# Fitting a nanobody to the helices of an ABM domain

How do you grip a surface where charged and oily side chains sit side by side? Covering an oily patch frees water, but covering a charge takes away water that the binder must replace with a suitable partner. That is the problem posed by a largely helical face of an ABM domain-containing protein from a Solirubrobacterales bacterium.

Target: MASLVVPAGGVIRVSCATFDPSRLAEVEQMLRDTATYLLPAIKRLNGMLGYYAGASPEGSVVAVSLWDSEDHAKQMASLKKMTVDARKDAEAVGVSPPTIVNHPLAWQI

Starting nanobody: QVQLQESGGGLVQPGGSLRLSCAASGRLSDDYSMSWFRQAPGKEREFVAVAFRETGSTFYADSVQGRFTVSRDDAKNTVYLQMNSLKPEDTAVYYCAIKNYIGANSLTRYWGQGTQVTVSS

Predicted structure:
Amino acid sequence: MASLVVPAGGVIRVSCATFDPSRLAEVEQMLRDTATYLLPAIKRLNGMLGYYAGASPEGSVVAVSLWDSEDHAKQMASLKKMTVDARKDAEAVGVSPPTIVNHPLAWQI
Amino acid sequence: QVQLQESGGGLVQPGGSLRLSCAASGRLSDDYSMSWFRQAPGKEREFVAVAFRETGSTFYADSVQGRFTVSRDDAKNTVYLQMNSLKPEDTAVYYCAIKNYIGANSLTRYWGQGTQVTVSS
Repeated sequence: MASLVVPAGGVIRVSCATFDPSRLAEVEQMLRDTATYLLPAIKRLNGMLGYYAGASPEGSVVAVSLWDSEDHAKQMASLKKMTVDARKDAEAVGVSPPTIVNHPLAWQI
Repeated sequence: QVQLQESGGGLVQPGGSLRLSCAASGRLSDDYSMSWFRQAPGKEREFVAVAFRETGSTFYADSVQGRFTVSRDDAKNTVYLQMNSLKPEDTAVYYCAIKNYIGANSLTRYWGQGTQVTVSS
């Protein structure tokens, strides 16, 4: 029986953006495309406990990641070139600029 | 319209090297990314590497990281894939693909015909 345990001081990183719902298929393809080059790089970062992305039919797209500390979550900023490249791919299918917020962990189950 | 021509495939022994080329002709914007994909018999097409023109960034699949290098020659409109330390698992048809970023929130995708790489004793 395996469980994900985020330690005290852990962080939930949320990146959320919007798109025209009629372009859902393009956004889903964009998520698959960007994963090809994002995941290998993100997996090499320290303290990453989970990384999830999805797009809703209502026009919301989100990437959620769990980190063992805020300092480790901030490693995402060091991927500047990747961030620019991923943003370009998202913008090309009409995805809005994202809102990115790190949330200190309040509780987990 | 953009046309892509791959070359440089062939038969090589394990541990050997090959350099693939992808020459683009036609109207490329100043802003594109170029990728290599491969497809082995009976398997899905998989990502190998990507190069982004604007940032100069390159990214690689885990399976080829440290062995393959992508590079560009902008004067020749050509992208290369240098493949070192080749393994039998690298046997596949290798495809070049371009995402050409045009206007606000739009892109066009182009694919090459593929070139065969065979790694065998």

Every structure here, and every verdict on whether binding goes up, goes down or holds steady, comes from computation rather than measurement. Residues are numbered sequentially along each chain, not by an antibody scheme. Each trial makes its swaps in the nanobody, starting from the best design so far.

## CDR2 and the target's Asp85

Q: What does Thr55Ser do?

A: The swap is predicted to be neutral. In the binder's CDR2 loop, Thr55 hydrogen-bonds to the target's Asp85 and rests against it and Val84. Serine gives up the packing but keeps the bond, suggesting that the hydroxyl matters more than the methyl group. The starting design stays.

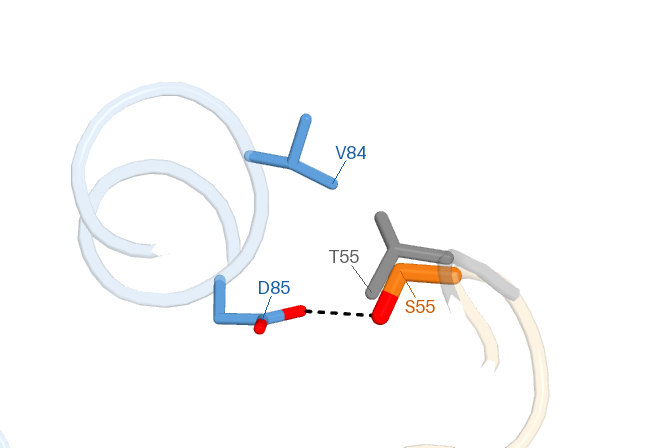
Thr55Ser beside Val84 and Asp85, with the old side chain in gray, the new one in orange and the target's residues in blue. Only one of the repeated predictions is pictured each time, with dashes for its possible hydrogen bonds; the text goes by what most predictions agree on, which may be fewer bonds.

Q: How does Phe52Asn fare?

A: Predicted affinity falls sharply. The binder's Phe52, also in CDR2, lies against the target's Tyr37 and Asp85. With asparagine, the complex cannot be modelled reliably, so there are no new contacts to read. A small polar amide probably cannot replace the ring's broad nonpolar surface. Phe52 stays.

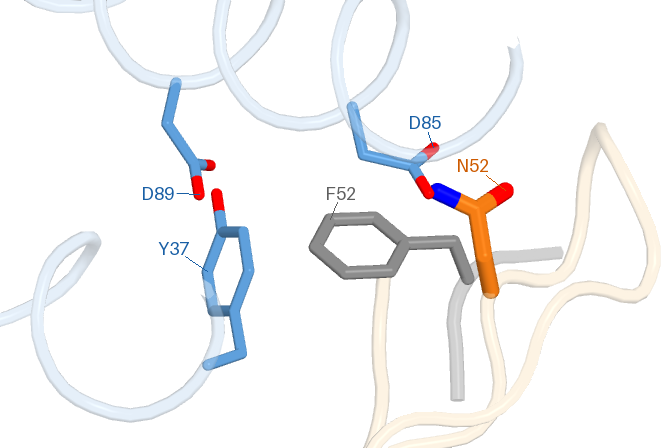
Phe52Asn overlaid on the earlier design's pose, with the target's Tyr37, Asp85 and Asp89.

## CDR3 and the target's loops

Q: What happens with Asn105Thr?

A: It is predicted to boost binding greatly. Both residues hydrogen-bond to the target's Arg23 through a backbone group, and threonine adds contact with the target's Gly94. Its compact, branched side chain may fit well beside a glycine, or may steady CDR3. The Gly94 contact comes and goes in later models, however, and some packing elsewhere is lost, so the explanation is tentative. Thr105 is carried forward.

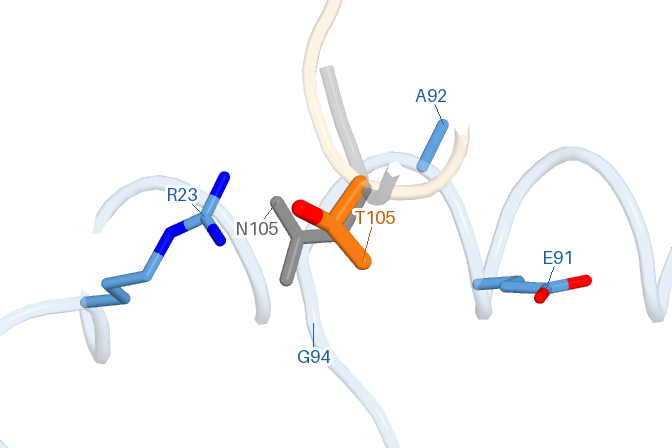
Asn105Thr with the target's Arg23, Glu91, Ala92 and Gly94.

## Along the helix from Lys81 to Ala92

Q: What comes of Ser57Asp + Phe59Tyr?

A: Predicted affinity rises. Both positions are in CDR2. The binder's Tyr59 keeps phenylalanine's packing against the target's Tyr37, Met82 and Asp85, and adds hydrogen bonds to Asp85 and the backbone of Lys81 and Met82. The binder's Asp57 loses serine's hydrogen bond to Asp85 and lies against that like-charged residue and Lys81. The tyrosine's bonds look favorable, but this trial cannot divide the credit. Both swaps join the best design so far.

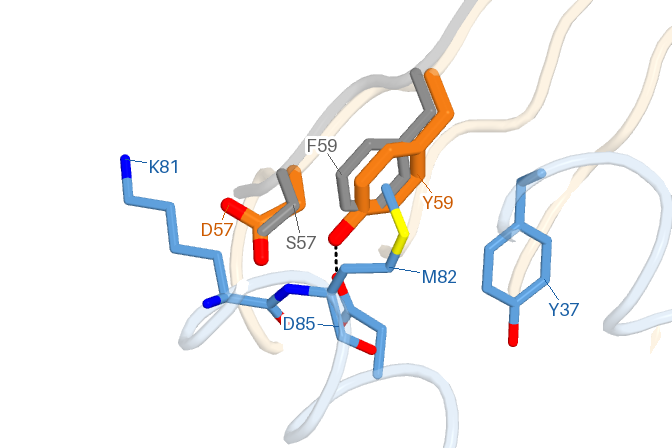
Ser57Asp + Phe59Tyr with the target's Tyr37, Lys81, Met82 and Asp85.

Q: And Phe52Ser + Glu54Lys?

A: The pair is expected to reduce affinity severely, and no dependable bound structure emerges. Serine removes the ring that met the target's Tyr37 and Asp85. Lysine puts a positive charge where the binder's Glu54 formed a salt bridge with the target's Lys88. Either could be responsible, and neither is kept.

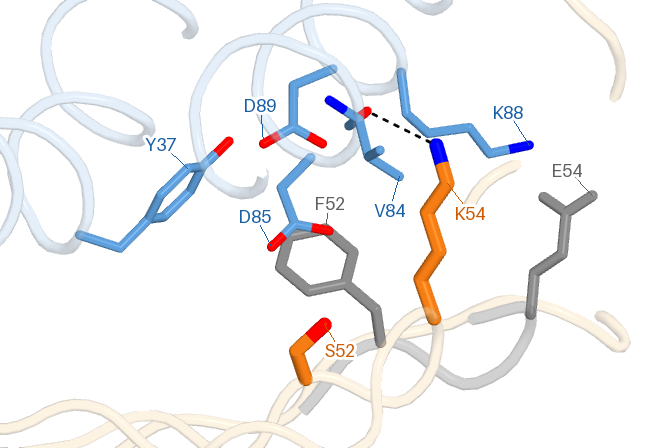
Phe52Ser + Glu54Lys with the target's Tyr37, Val84, Asp85, Lys88 and Asp89.

Q: What is the effect of Phe52Tyr?

A: It is predicted to diminish binding. The ring still meets the target's Tyr37 and Asp85, now touches Asp89, and hydrogen-bonds to Tyr37 and Asp89. These added contacts do not explain the decline. Perhaps the hydroxyl costs more to strip of water than its bonds repay, or crowds the site. Phenylalanine remains.

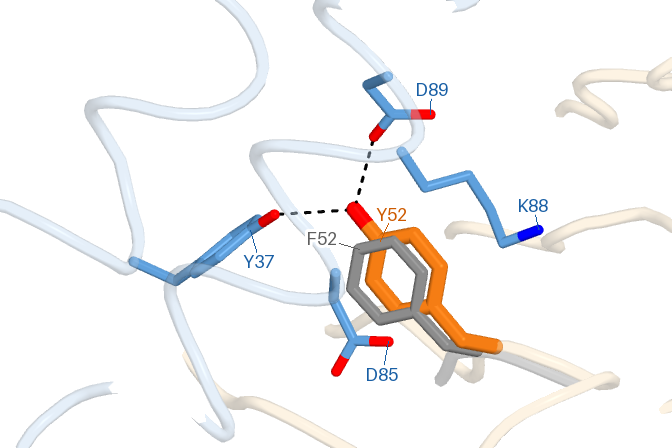
Phe52Tyr with the target's Tyr37, Asp85, Lys88 and Asp89.

Q: How does Tyr101Phe + Leu107Ile turn out?

A: Together these CDR3 swaps are predicted to be strongly deleterious. The binder's Phe101 still lies against the target's Lys88 and Ala92, but lacks the hydroxyl that bonded to Asp89. Ile107 touches the target's Ala92 as leucine did, though it branches closer to the backbone. The lost hydrogen bond is a plausible cause, but the change in shape could matter too. Both swaps are dropped.

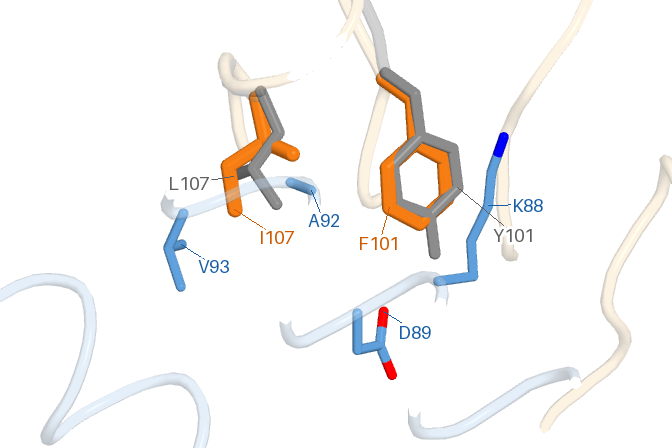
Tyr101Phe + Leu107Ile with the target's Lys88, Asp89, Ala92 and Val93.

## CDR2 positions 55 to 59

Q: What does Thr55Ser do in the best design so far?

A: Predicted affinity is again essentially unchanged. Threonine and serine each hydrogen-bond to the target's Asp85, and no other contact shifts. The methyl group seems dispensable in this setting too. With nothing gained, Thr55 stays.

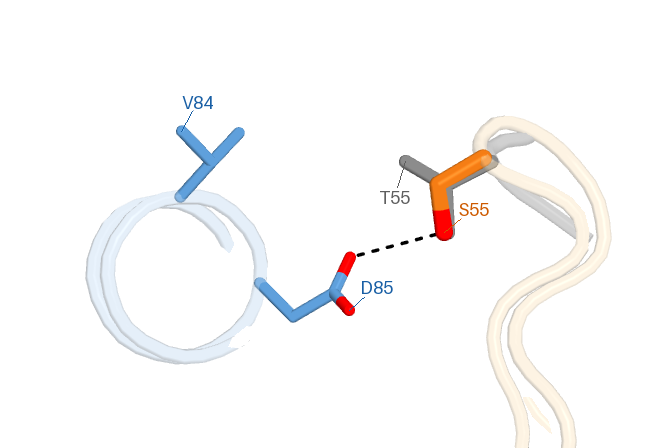
Thr55Ser next to the target's Val84 and Asp85.

Q: Where does Tyr59Val lead?

A: Predicted affinity drops steeply. Valine touches the target's Tyr37 and Lys81, but loses the packing against Met82 and Asp85 and all of tyrosine's hydrogen bonds. A salt bridge appears between the binder's Asp57 and the target's Lys81, evidently without making up the loss. The position seems to need an aromatic side chain's reach, so Tyr59 is retained.

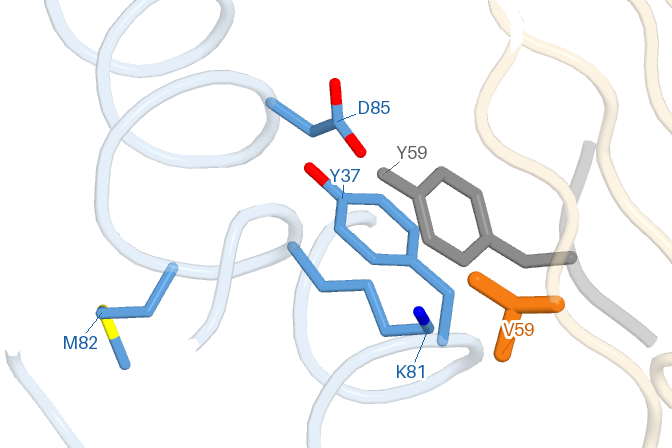
Tyr59Val with the target's Tyr37, Lys81, Met82 and Asp85.

Q: What about Thr58Ile?

A: This swap is expected to enhance affinity. Neither threonine nor isoleucine makes lasting contact with the target, so the contacts offer no explanation. Isoleucine suits extended backbones and might help hold the binder's neighboring Asp57 and Tyr59 in place, but that is conjecture. Ile58 enters the best design so far.

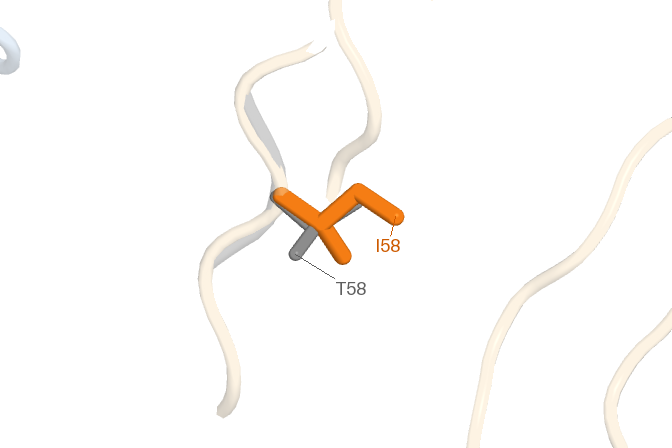
Thr58Ile in the binder, with no target residue near enough to be drawn.

## Facing the target's Ala92, Tyr37 and Asp85

Q: What follows from Leu107Phe?

A: It is predicted to weaken binding considerably. Phenylalanine touches the target's Ala92, just as leucine does. Over in CDR2, the binder's Tyr59 loses its hydrogen bond to the backbone of the target's Lys81. The larger, rigid ring may nudge the nanobody out of its seat, although the contacts do not establish this. Leu107 stays.

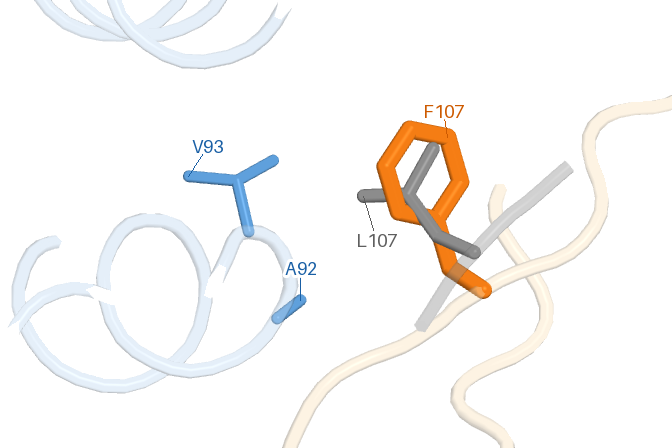
Leu107Phe beside the target's Ala92 and Val93.

Q: How does Phe52Ser do alone?

A: Predicted affinity falls a long way. The ring that lay against the target's Tyr37 and Asp85 is gone, and the model finds no convincing way to dock the variant. This swap could therefore account for the earlier result with Glu54Lys, leaving the lysine's own effect unknown. Phe52 is kept.

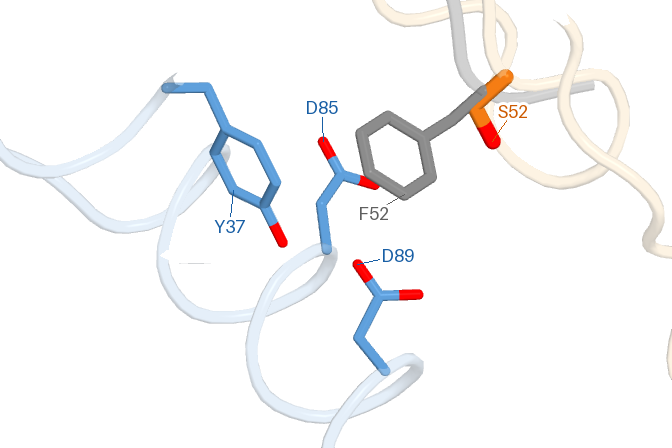
Phe52Ser superimposed on the earlier design's pose, with the target's Tyr37, Asp85 and Asp89.

Q: What does Thr55Tyr bring?

A: The swap is predicted to be highly deleterious, and the binding mode becomes too uncertain to interpret. Threonine and serine both offer the target's Asp85 a hydroxyl close to the binder's backbone. Tyrosine holds its hydroxyl at the far end of a bulky ring, which probably overshoots or clashes. Threonine remains.

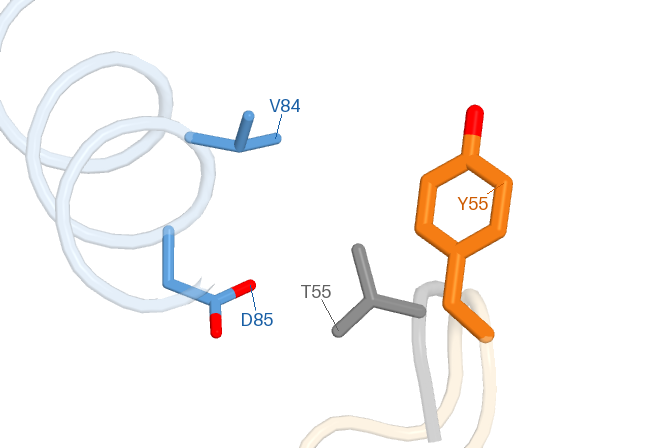
Thr55Tyr placed on the earlier design's pose, near the target's Val84 and Asp85.

## Around the target's Asp33, Asp89 and Lys81

Q: What is the result of Arg109Asn?

A: It is expected to reduce affinity substantially. In CDR3, the binder's Arg109 lies along the target's Gln29 and forms a salt bridge with Asp33. Asparagine, shorter and uncharged, keeps no persistent contact. The binder's Lys99 also loses its salt bridge with the target's Asp89, so arginine may support the surrounding charge network. Arg109 stays.

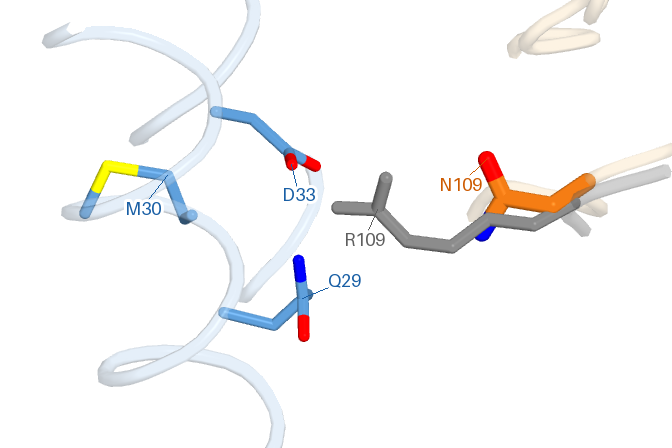
Arg109Asn with the target's Gln29, Met30 and Asp33.

Q: How does Tyr101Arg compare?

A: Predicted affinity is much lower. Arginine trades tyrosine's hydrogen bond with the target's Asp89 for a salt bridge, but brings its positive charge close to the target's Lys88 and loses contact with Ala92. Tyrosine probably suits this spot because it can bond to the acid without repelling the lysine. It is retained.

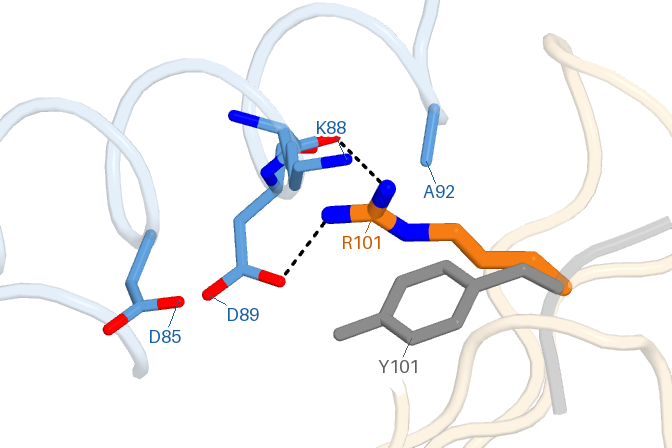
Tyr101Arg with the target's Asp85, Lys88, Asp89 and Ala92.

Q: What happens with Asp57Gln?

A: It is predicted to diminish binding markedly. In the best design so far, the binder's Asp57 forms a salt bridge with the target's Lys81 while sitting near the like-charged Asp85. Glutamine removes both the attraction and the repulsion, and merely touches Lys81. The binder's Tyr59 also loses its bond to that lysine's backbone. The salt bridge, or aspartate's shorter shape, appears to outweigh the repulsion. Asp57 stays.

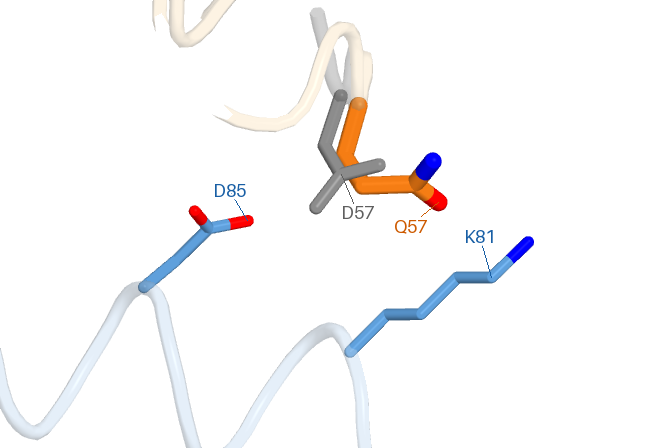
Asp57Gln beside the target's Lys81 and Asp85.

## The whole interface

The best design overall carries Ser57Asp + Thr58Ile + Phe59Tyr + Asn105Thr. Its predicted affinity is far above that of the start, and its interface is modelled with confidence.

Final nanobody: QVQLQESGGGLVQPGGSLRLSCAASGRLSDDYSMSWFRQAPGKEREFVAVAFRETGDIYYADSVQGRFTVSRDDAKNTVYLQMNSLKPEDTAVYYCAIKNYIGATSLTRYWGQGTQVTVSS

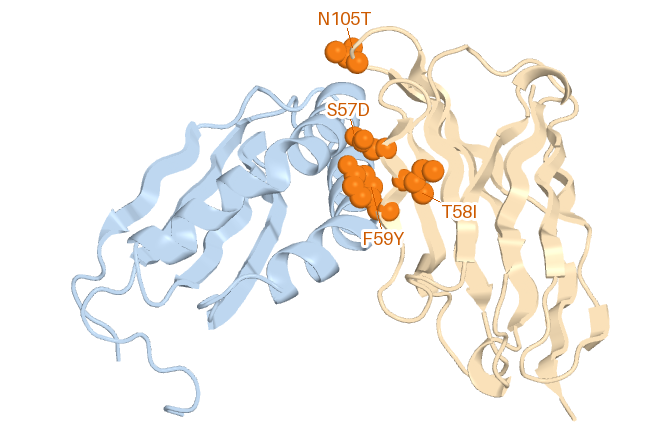
The final complex, with the target in pale blue, the binder in pale orange and the side chains that differ from the start as orange spheres.

So what does this target want? The predictions favor aromatic rings against its Tyr37 and Asp85: phenylalanine at binder position 52, and tyrosine at 59, where the hydroxyl also reaches the target's backbone. Position 55 suits a small hydroxyl side chain, threonine or serine, and 57 suits aspartate facing the target's Lys81. Isoleucine is favored at 58 despite making no steady contact.

In CDR3, the predictions favor tyrosine at 101 between the target's Lys88 and Asp89, threonine at 105, leucine at 107 against the target's Ala92, and arginine at 109 paired with its Asp33.

They argue against small polar residues or an added hydroxyl at 52, a short side chain at 59, bulky rings at 55 or 107, a positive charge at 101, and neutral amides in place of the charges at 57 and 109. On this mixed surface, a new hydrogen bond or salt bridge is expected to help only if the side chain also suits its neighbors.